Scientist: The target is ribonuclease M5 from Peptostreptococcaceae, and the binder is a 63-residue minibinder.

Target sequence: MCRLKIKEIIVVEGKDDVSAVKKAVDAQVIMTNGYSLDKKSQDLIKKASTIGNIIILTDSDYAGETIRKRVEKIAGKQNCKHAFIPREQSTKDGDIGVENARPDSIIEALTKARCIRSDKTDTFSIYDMMQNKLQGGENSSLKRDYIGKFLGIGYSNAKQFLYRLNNFEITREEFELALQKYEEEDKNAN

Starting binder: DPEKEARDFEIFKEILAIKARRFREGEIPKEVLVRYLDFALENIDNEEYSDEIRRLFEEYISQ

In silico complex, binder last:
Amino acid sequence: MCRLKIKEIIVVEGKDDVSAVKKAVDAQVIMTNGYSLDKKSQDLIKKASTIGNIIILTDSDYAGETIRKRVEKIAGKQNCKHAFIPREQSTKDGDIGVENARPDSIIEALTKARCIRSDKTDTFSIYDMMQNKLQGGENSSLKRDYIGKFLGIGYSNAKQFLYRLNNFEITREEFELALQKYEEEDKNAN
Amino acid sequence: DPEKEARDFEIFKEILAIKARRFREGEIPKEVLVRYLDFALENIDNEEYSDEIRRLFEEYISQ
């Protein structure tokens, strides 16, 4: 009965998606009415974006990504947050869709989207990864695991790690602190 | 390894404090702090440390 309240308006593709999202969270949900994105849906999305940020949650396929880009253009990039459900968590009998995802998967995707800043330029670059041996080195995976553990971005390959550094509210102060702790601990375990 | 656990716990506390300052200064929403707490708790096995970091979180959100 106590569903997570989400203040952002959530944009999905269709009726079944609306039902699935409302089962998982307490939120206002707008649907695009499918691929064509009719005028009524466009107007609703535009109005929603003037009130506050919206969260775009579409199917993890080509059609869904096309809709996501169209919605972002209507609402303005700075007014959008993006939620993603991994394909394996939204597939049922070969059918990909938000309506097929478990409530826990929907909650996780929406929660992560709310933590990502949509209007910020990247704080970190591939230069930071290379210079700090987080990529391309003998111990890079071990170092990424250590740093990711404390920064709260988990365990990932180098490409995903850089993405998370830039999108999970990580500051240079936090990044440098984690690096410092790694160096201090470096090989204390003999 | 108790010393490693203690060292890890101190690191989680330091980063939580940085995020709490940013929350207090209006740079990040409360949900970012909650997400970090949940992640830290998944990586802290010691019950006393888990209780302590939850208590610190409550202090931080009450300002």

Where do they meet?

Colleague: At a largely helical site, where the target's Phe150 and Leu177 offer nonpolar surface, flanked by Lys149 and Lys181 and by an acidic patch of Glu169, Glu173 and Glu174. All structures and outcomes here are computed predictions, with no binding measured. Substitutions are always in the binder, and residues numbered above 63 belong to the target.

Scientist: What happens in the first trial, Ile11 to Tyr in helix 1?

Colleague: Predicted affinity is lower. Ile11 rests against the target's Phe150 and Lys181, but the variant cannot be placed reliably, so its contacts offer no explanation.

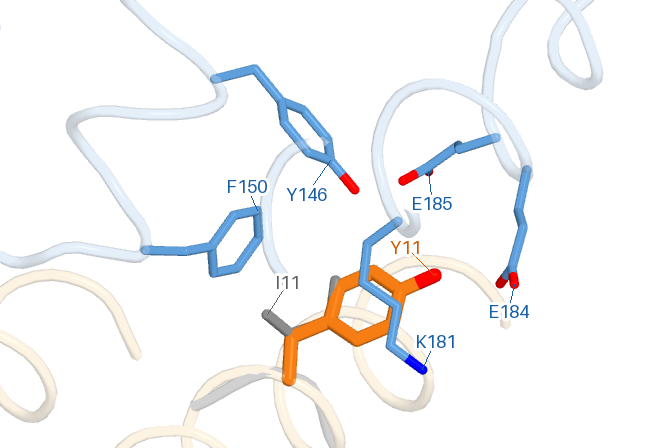
Ile11 to Tyr, with the old side chain gray, the new one orange, and target residues including Phe150 and Lys181 blue. Throughout, dashed lines are the polar contacts of just the one model drawn; the discussion ignores those that don't recur across predictions.

Scientist: And Lys19 to Tyr in helix 1, with Glu31 to Val in helix 2?

Colleague: The modelled interface deteriorates sharply, leaving no dependable pose. Lys19 forms a salt bridge with Glu174 and hydrogen-bonds to the Glu169 backbone, while Glu31 has no steady partner. Losing the lysine is the likelier cause, though it isn't isolated.

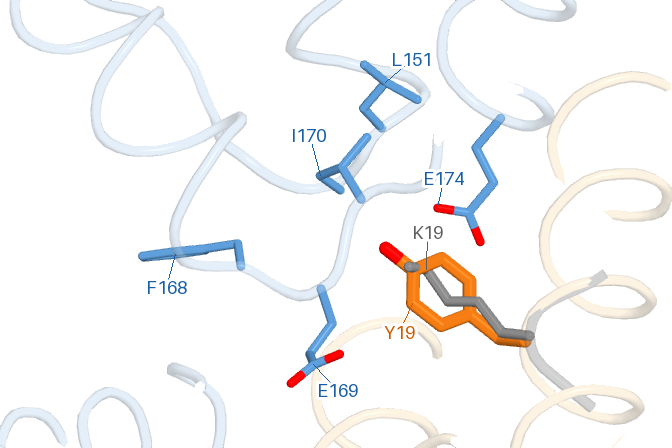
Lys19 to Tyr, beside target Glu169 and Glu174.

Scientist: What about Lys19 to Asn, with Asn43 to Ser in helix 2?

Colleague: Predicted affinity is far lower, and the placement is uncertain. Short, neutral asparagine cannot replace the salt bridge to Glu174, and serine may also give up Asn43's contact with Lys149.

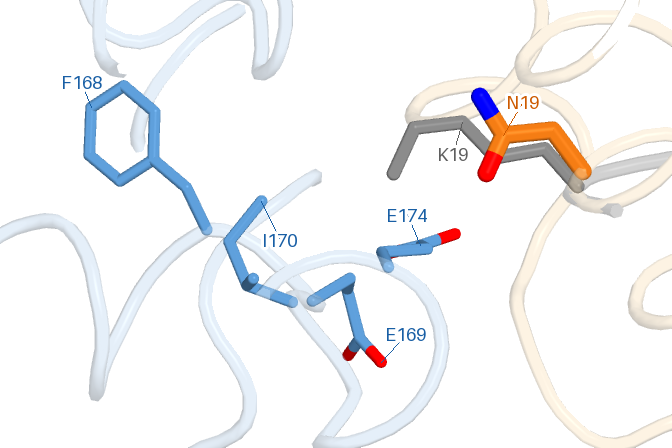
Lys19 to Asn, near target Glu169 and Glu174.

Scientist: And Lys19 to Asn with Phe39 to Thr, in helix 2?

Colleague: The modelled interface deteriorates badly, with no settled pose. Besides the lysine's charge, this removes a ring lying against Lys149, Gly152 and Gly154. Either loss could matter.

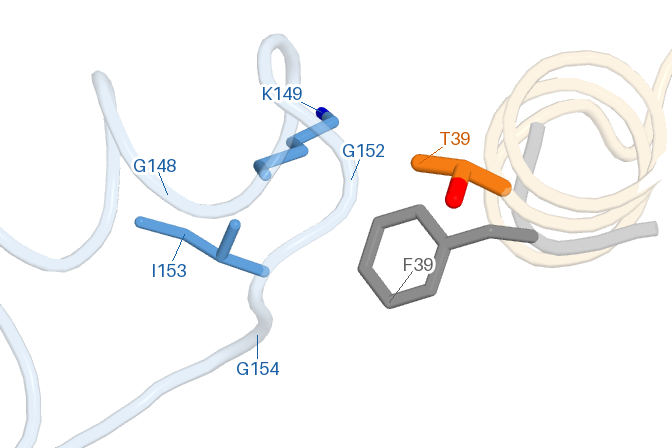
Phe39 to Thr, near target Lys149, Gly152 and Gly154.

Scientist: What does Arg22 to Met do in helix 1?

Colleague: It lowers predicted affinity greatly. Arg22 pairs with Glu169 and Glu174, hydrogen-bonds to the Glu169 backbone and touches Thr171. The variant has no reliable pose, suggesting that a long side chain without charge or hydrogen-bond donors is insufficient here.

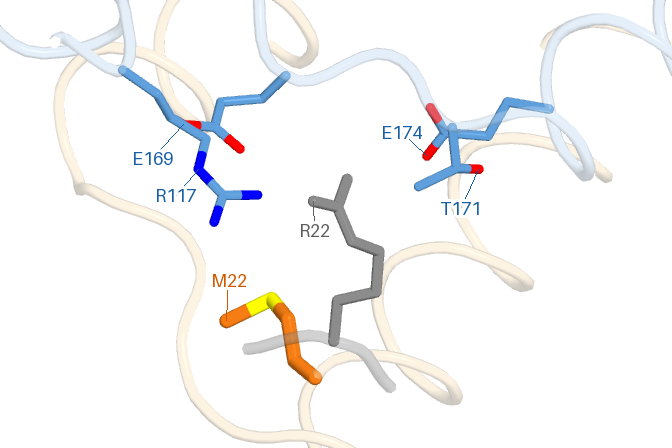
Arg22 to Met, with target Glu169, Thr171 and Glu174.

Scientist: How about Glu14 to Lys in helix 1, with Asn43 to Gln?

Colleague: The modelled interface improves, and this becomes the working design. Position 14 still touches Leu177 but loses its salt bridge to Lys181, which now lies near the binder's like-charged Arg7. Gln43 keeps the Lys149 contact. These contacts don't explain the gain, and neither substitution can take sole credit.

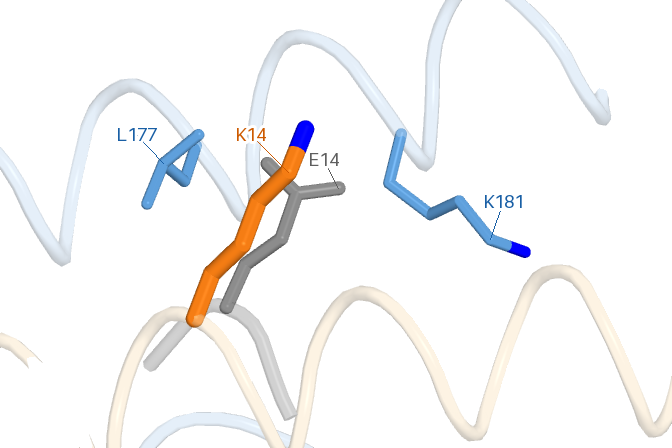
Glu14 to Lys, beside target Leu177 and Lys181.

Scientist: And Ile11 to Leu?

Colleague: Predicted affinity is higher, so Leu11 joins the working design. It keeps Phe150 and Lys181 and also reaches Leu177, which the binder's Lys14 releases, while Asp8 settles against Lys181. Moving the side chain's branch outward probably suits this nonpolar patch.

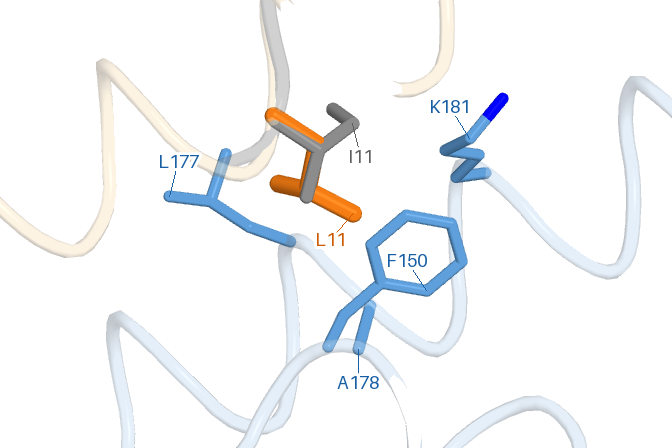
Ile11 to Leu, among target Phe150, Leu177 and Lys181.

Scientist: What of Leu11 to Tyr with Ile15 to Tyr, a helical turn apart?

Colleague: The modelled interface deteriorates markedly. Tyr11 adds a hydrogen bond to Glu184. Where Ile15 touches Phe150 and Glu174, Tyr15 also reaches Leu151, Leu177 and Ala178 and bonds to the target backbone, but the binder's Ile18 loses Glu173. Despite the added contacts, the bulk may disturb how the helix sits.

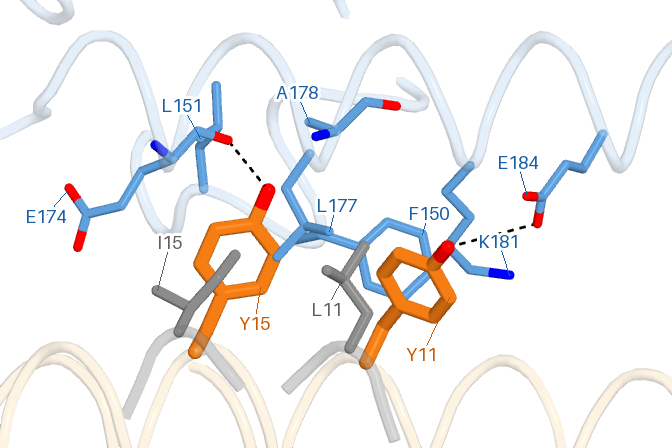
Leu11 to Tyr and Ile15 to Tyr, with target Phe150, Glu174, Leu177 and Glu184.

Scientist: And Tyr36 to Lys, in helix 2?

Colleague: Predicted affinity is much lower, with no trustworthy pose. Tyr36 hydrogen-bonds to the Phe150 backbone and lies against Leu151 and Gly152. A flexible, charged chain probably cannot do both jobs.

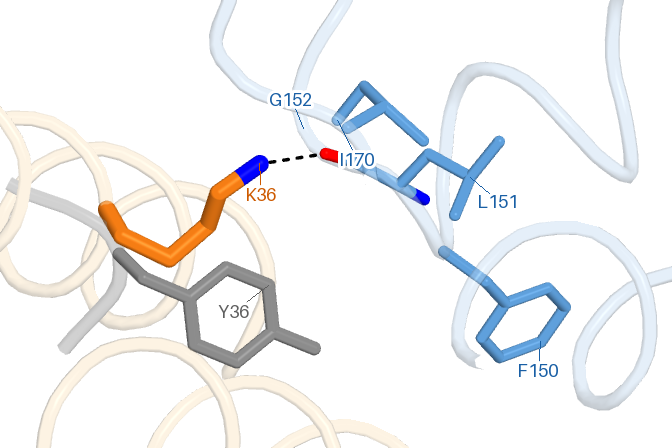
Tyr36 to Lys, by target Phe150, Leu151 and Gly152.

Scientist: What about Asp8 to Gln in helix 1, with Gln43 to Tyr?

Colleague: There is a large deterioration in the modelled interface. Position 8 loses salt bridges to Lys149 and Lys181, while Tyr43 still touches Lys149. The binder shifts, bringing its loop against Arg114 and Cys115. The missing negative charge is a plausible cause, though the tyrosine may contribute.

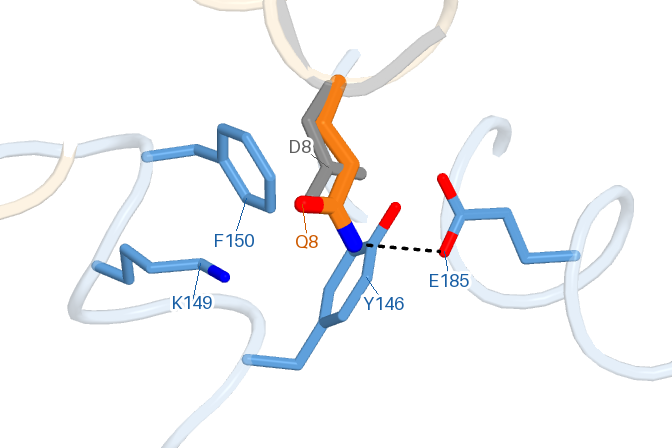
Asp8 to Gln, near target Lys149 and Phe150.

Scientist: And Ile15 to Tyr alone?

Colleague: Predicted affinity is far lower, and the binder has no clear placement. This trial isolates position 15, suggesting that the space by Phe150 and Glu174 suits compact isoleucine better than a large ring.

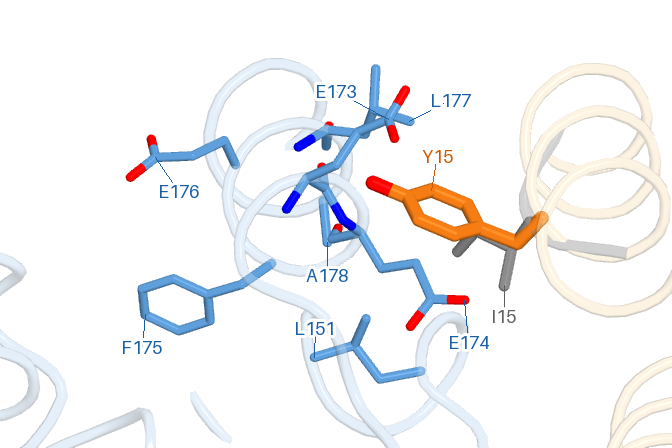
Ile15 to Tyr, near target Leu151, Glu174 and Leu177.

Scientist: How do Phe12 to Leu in helix 1 and Glu27 to Asp in the loop fare?

Colleague: The modelled interface deteriorates severely. Leu12 keeps Phe150 but loses the ring's contact with Lys149. The pose shifts, and position 27, previously unpaired, forms a salt bridge with the target's Lys7. That apparently fails to compensate, though the two effects can't be separated.

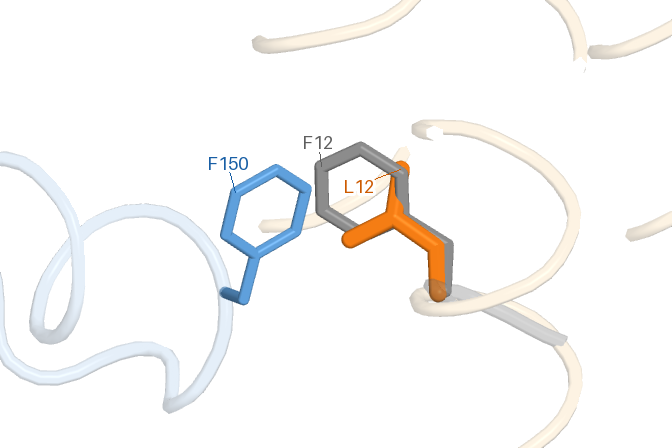
Phe12 to Leu, beside target Phe150.

Scientist: And Glu31 to Ala with Tyr36 to Lys?

Colleague: Much lower predicted affinity, and an unresolved pose. Glu31 has no steady contact to lose, and Lys36 alone is already damaging, so losing the tyrosine's hold around Phe150 probably suffices.

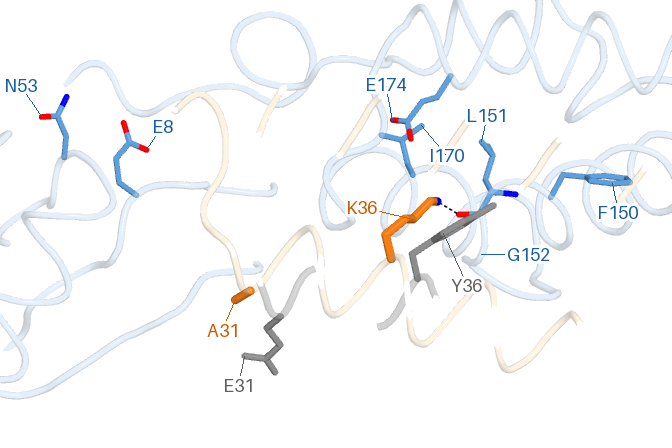
Glu31 to Ala and Tyr36 to Lys, with target Phe150, Leu151 and Gly152.

Scientist: What about Pro29 to Thr in the loop, with Glu31 to Arg?

Colleague: Predicted affinity drops steeply. Neither position touches the target consistently, before or after, so contacts don't explain it. Proline may help shape the loop, but that is conjecture.

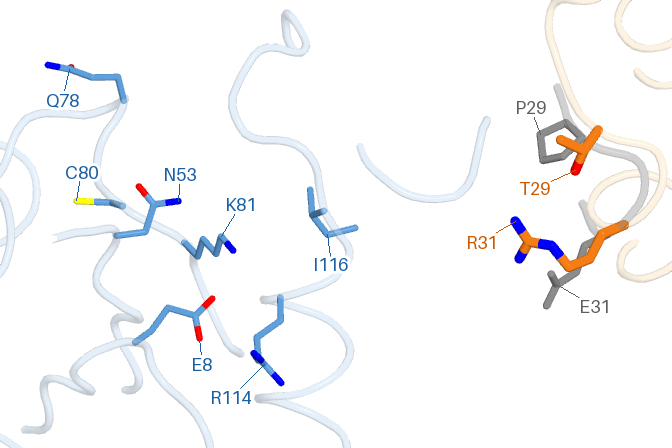
Pro29 to Thr and Glu31 to Arg, with target Asn53, Lys81 and Arg114.

Scientist: And Leu11 back to Ile, with Ile28 to Tyr in the loop?

Colleague: The modelled interface deteriorates greatly. Position 11 loses Leu177. Tyr28 keeps Ile28's contact with Glu169 and adds a hydrogen bond to its backbone, while the binder's Arg22 loses both its hydrogen bond and salt bridge there. Tyrosine may displace the arginine, compounding the reversal of an earlier gain.

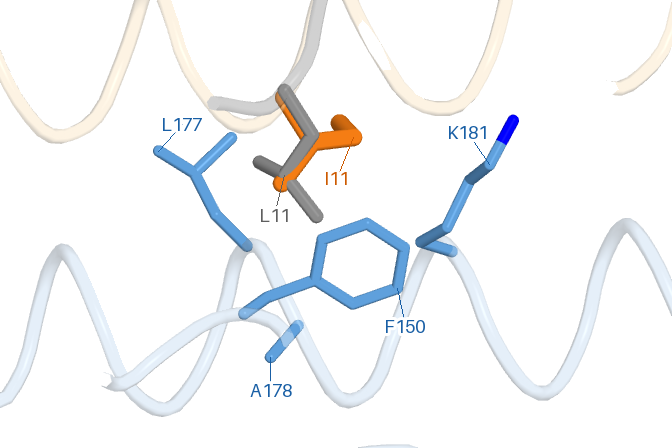
Leu11 to Ile, among target Phe150, Leu177 and Lys181.

Scientist: What of Leu11 to Tyr with Phe39 to Val?

Colleague: The modelled interface improves, and both enter the working design. Tyr11 retains leucine's partners and hydrogen-bonds to Gln180 and Glu184, while Val39 keeps only Gly152. The binder shifts: Lys14 and Ile15 reach Leu177, Gln43 bonds to the Lys149 backbone, and its Arg7 loses a salt bridge to Glu185. Since earlier Tyr11 variants fare worse, the smaller valine may permit a pose that suits tyrosine, though neither substitution is isolated here.

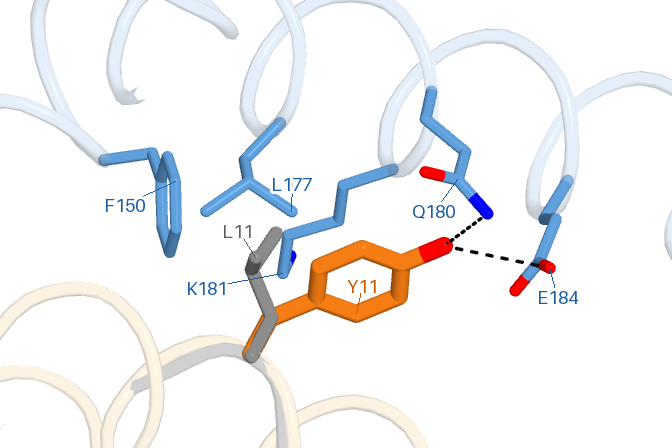
Leu11 to Tyr, with target Phe150, Gln180 and Glu184.

Scientist: And Gly26 to Thr in the loop, with Gln43 to Trp?

Colleague: Predicted affinity is lower. Gly26's backbone hydrogen bond to Arg114 disappears. Trp43 spreads over Tyr146, Lys149 and Phe150 but lacks glutamine's bond to the Lys149 backbone, and the binder's Lys19 loses its bond to Glu169. The wider contact seems not to repay those hydrogen bonds.

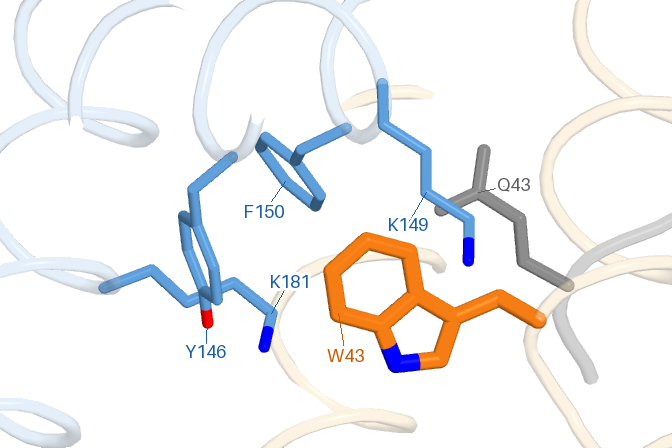
Gln43 to Trp, near target Tyr146, Lys149 and Phe150.

Scientist: How about Lys19 to Met with Ile28 to Val?

Colleague: The modelled interface deteriorates sharply, and no convincing pose emerges. Methionine approaches lysine's length but cannot form its salt bridge with Glu174, while valine shortens a side chain touching Glu169. Charge again looks important, although Lys19 never changes alone.

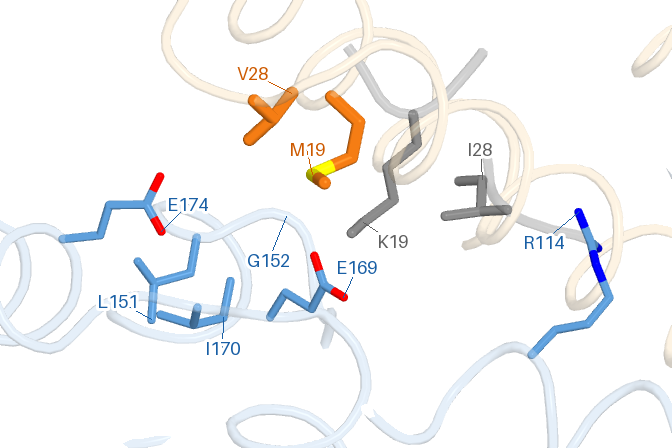
Lys19 to Met and Ile28 to Val, near target Glu169 and Glu174.

Scientist: Which design is best overall?

Colleague: The one carrying Ile11 to Tyr, Glu14 to Lys, Phe39 to Val and Asn43 to Gln. Its predicted affinity is far higher than the starting binder's, and its interface is modelled with confidence.

Final binder: DPEKEARDFEYFKKILAIKARRFREGEIPKEVLVRYLDVALEQIDNEEYSDEIRRLFEEYISQ

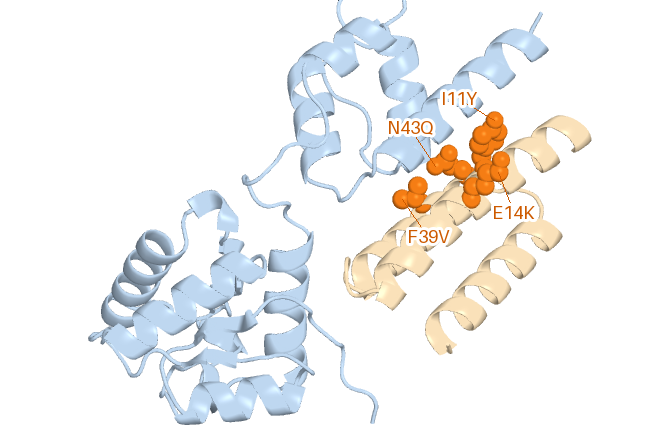
The final complex, with the target pale blue, the binder pale orange and side chains that differ from the start as orange spheres.

Scientist: So what does this target want from a binder?

Colleague: The predictions favor positive Lys19 and Arg22 facing the target's Glu169 and Glu174, and probably negative Asp8 by Lys181. Around the target's Phe150, they favor aromatic Phe12, compact Ile15, and Tyr36 with its hydrogen bond to the backbone. Position 11 does best reaching Leu177, as leucine or, alongside Val39, as tyrosine that also bonds to Gln180 and Glu184. Lys14 and Gln43 are favored as a pair.

They argue against neutralizing binder positions 19 or 22, or placing tyrosine at 15 or lysine at 36. Every trial altering the loop at 26 to 29 also fares worse, though always with a second substitution. Extra contacts alone do not ensure higher predicted affinity, especially when existing salt bridges or hydrogen bonds are lost.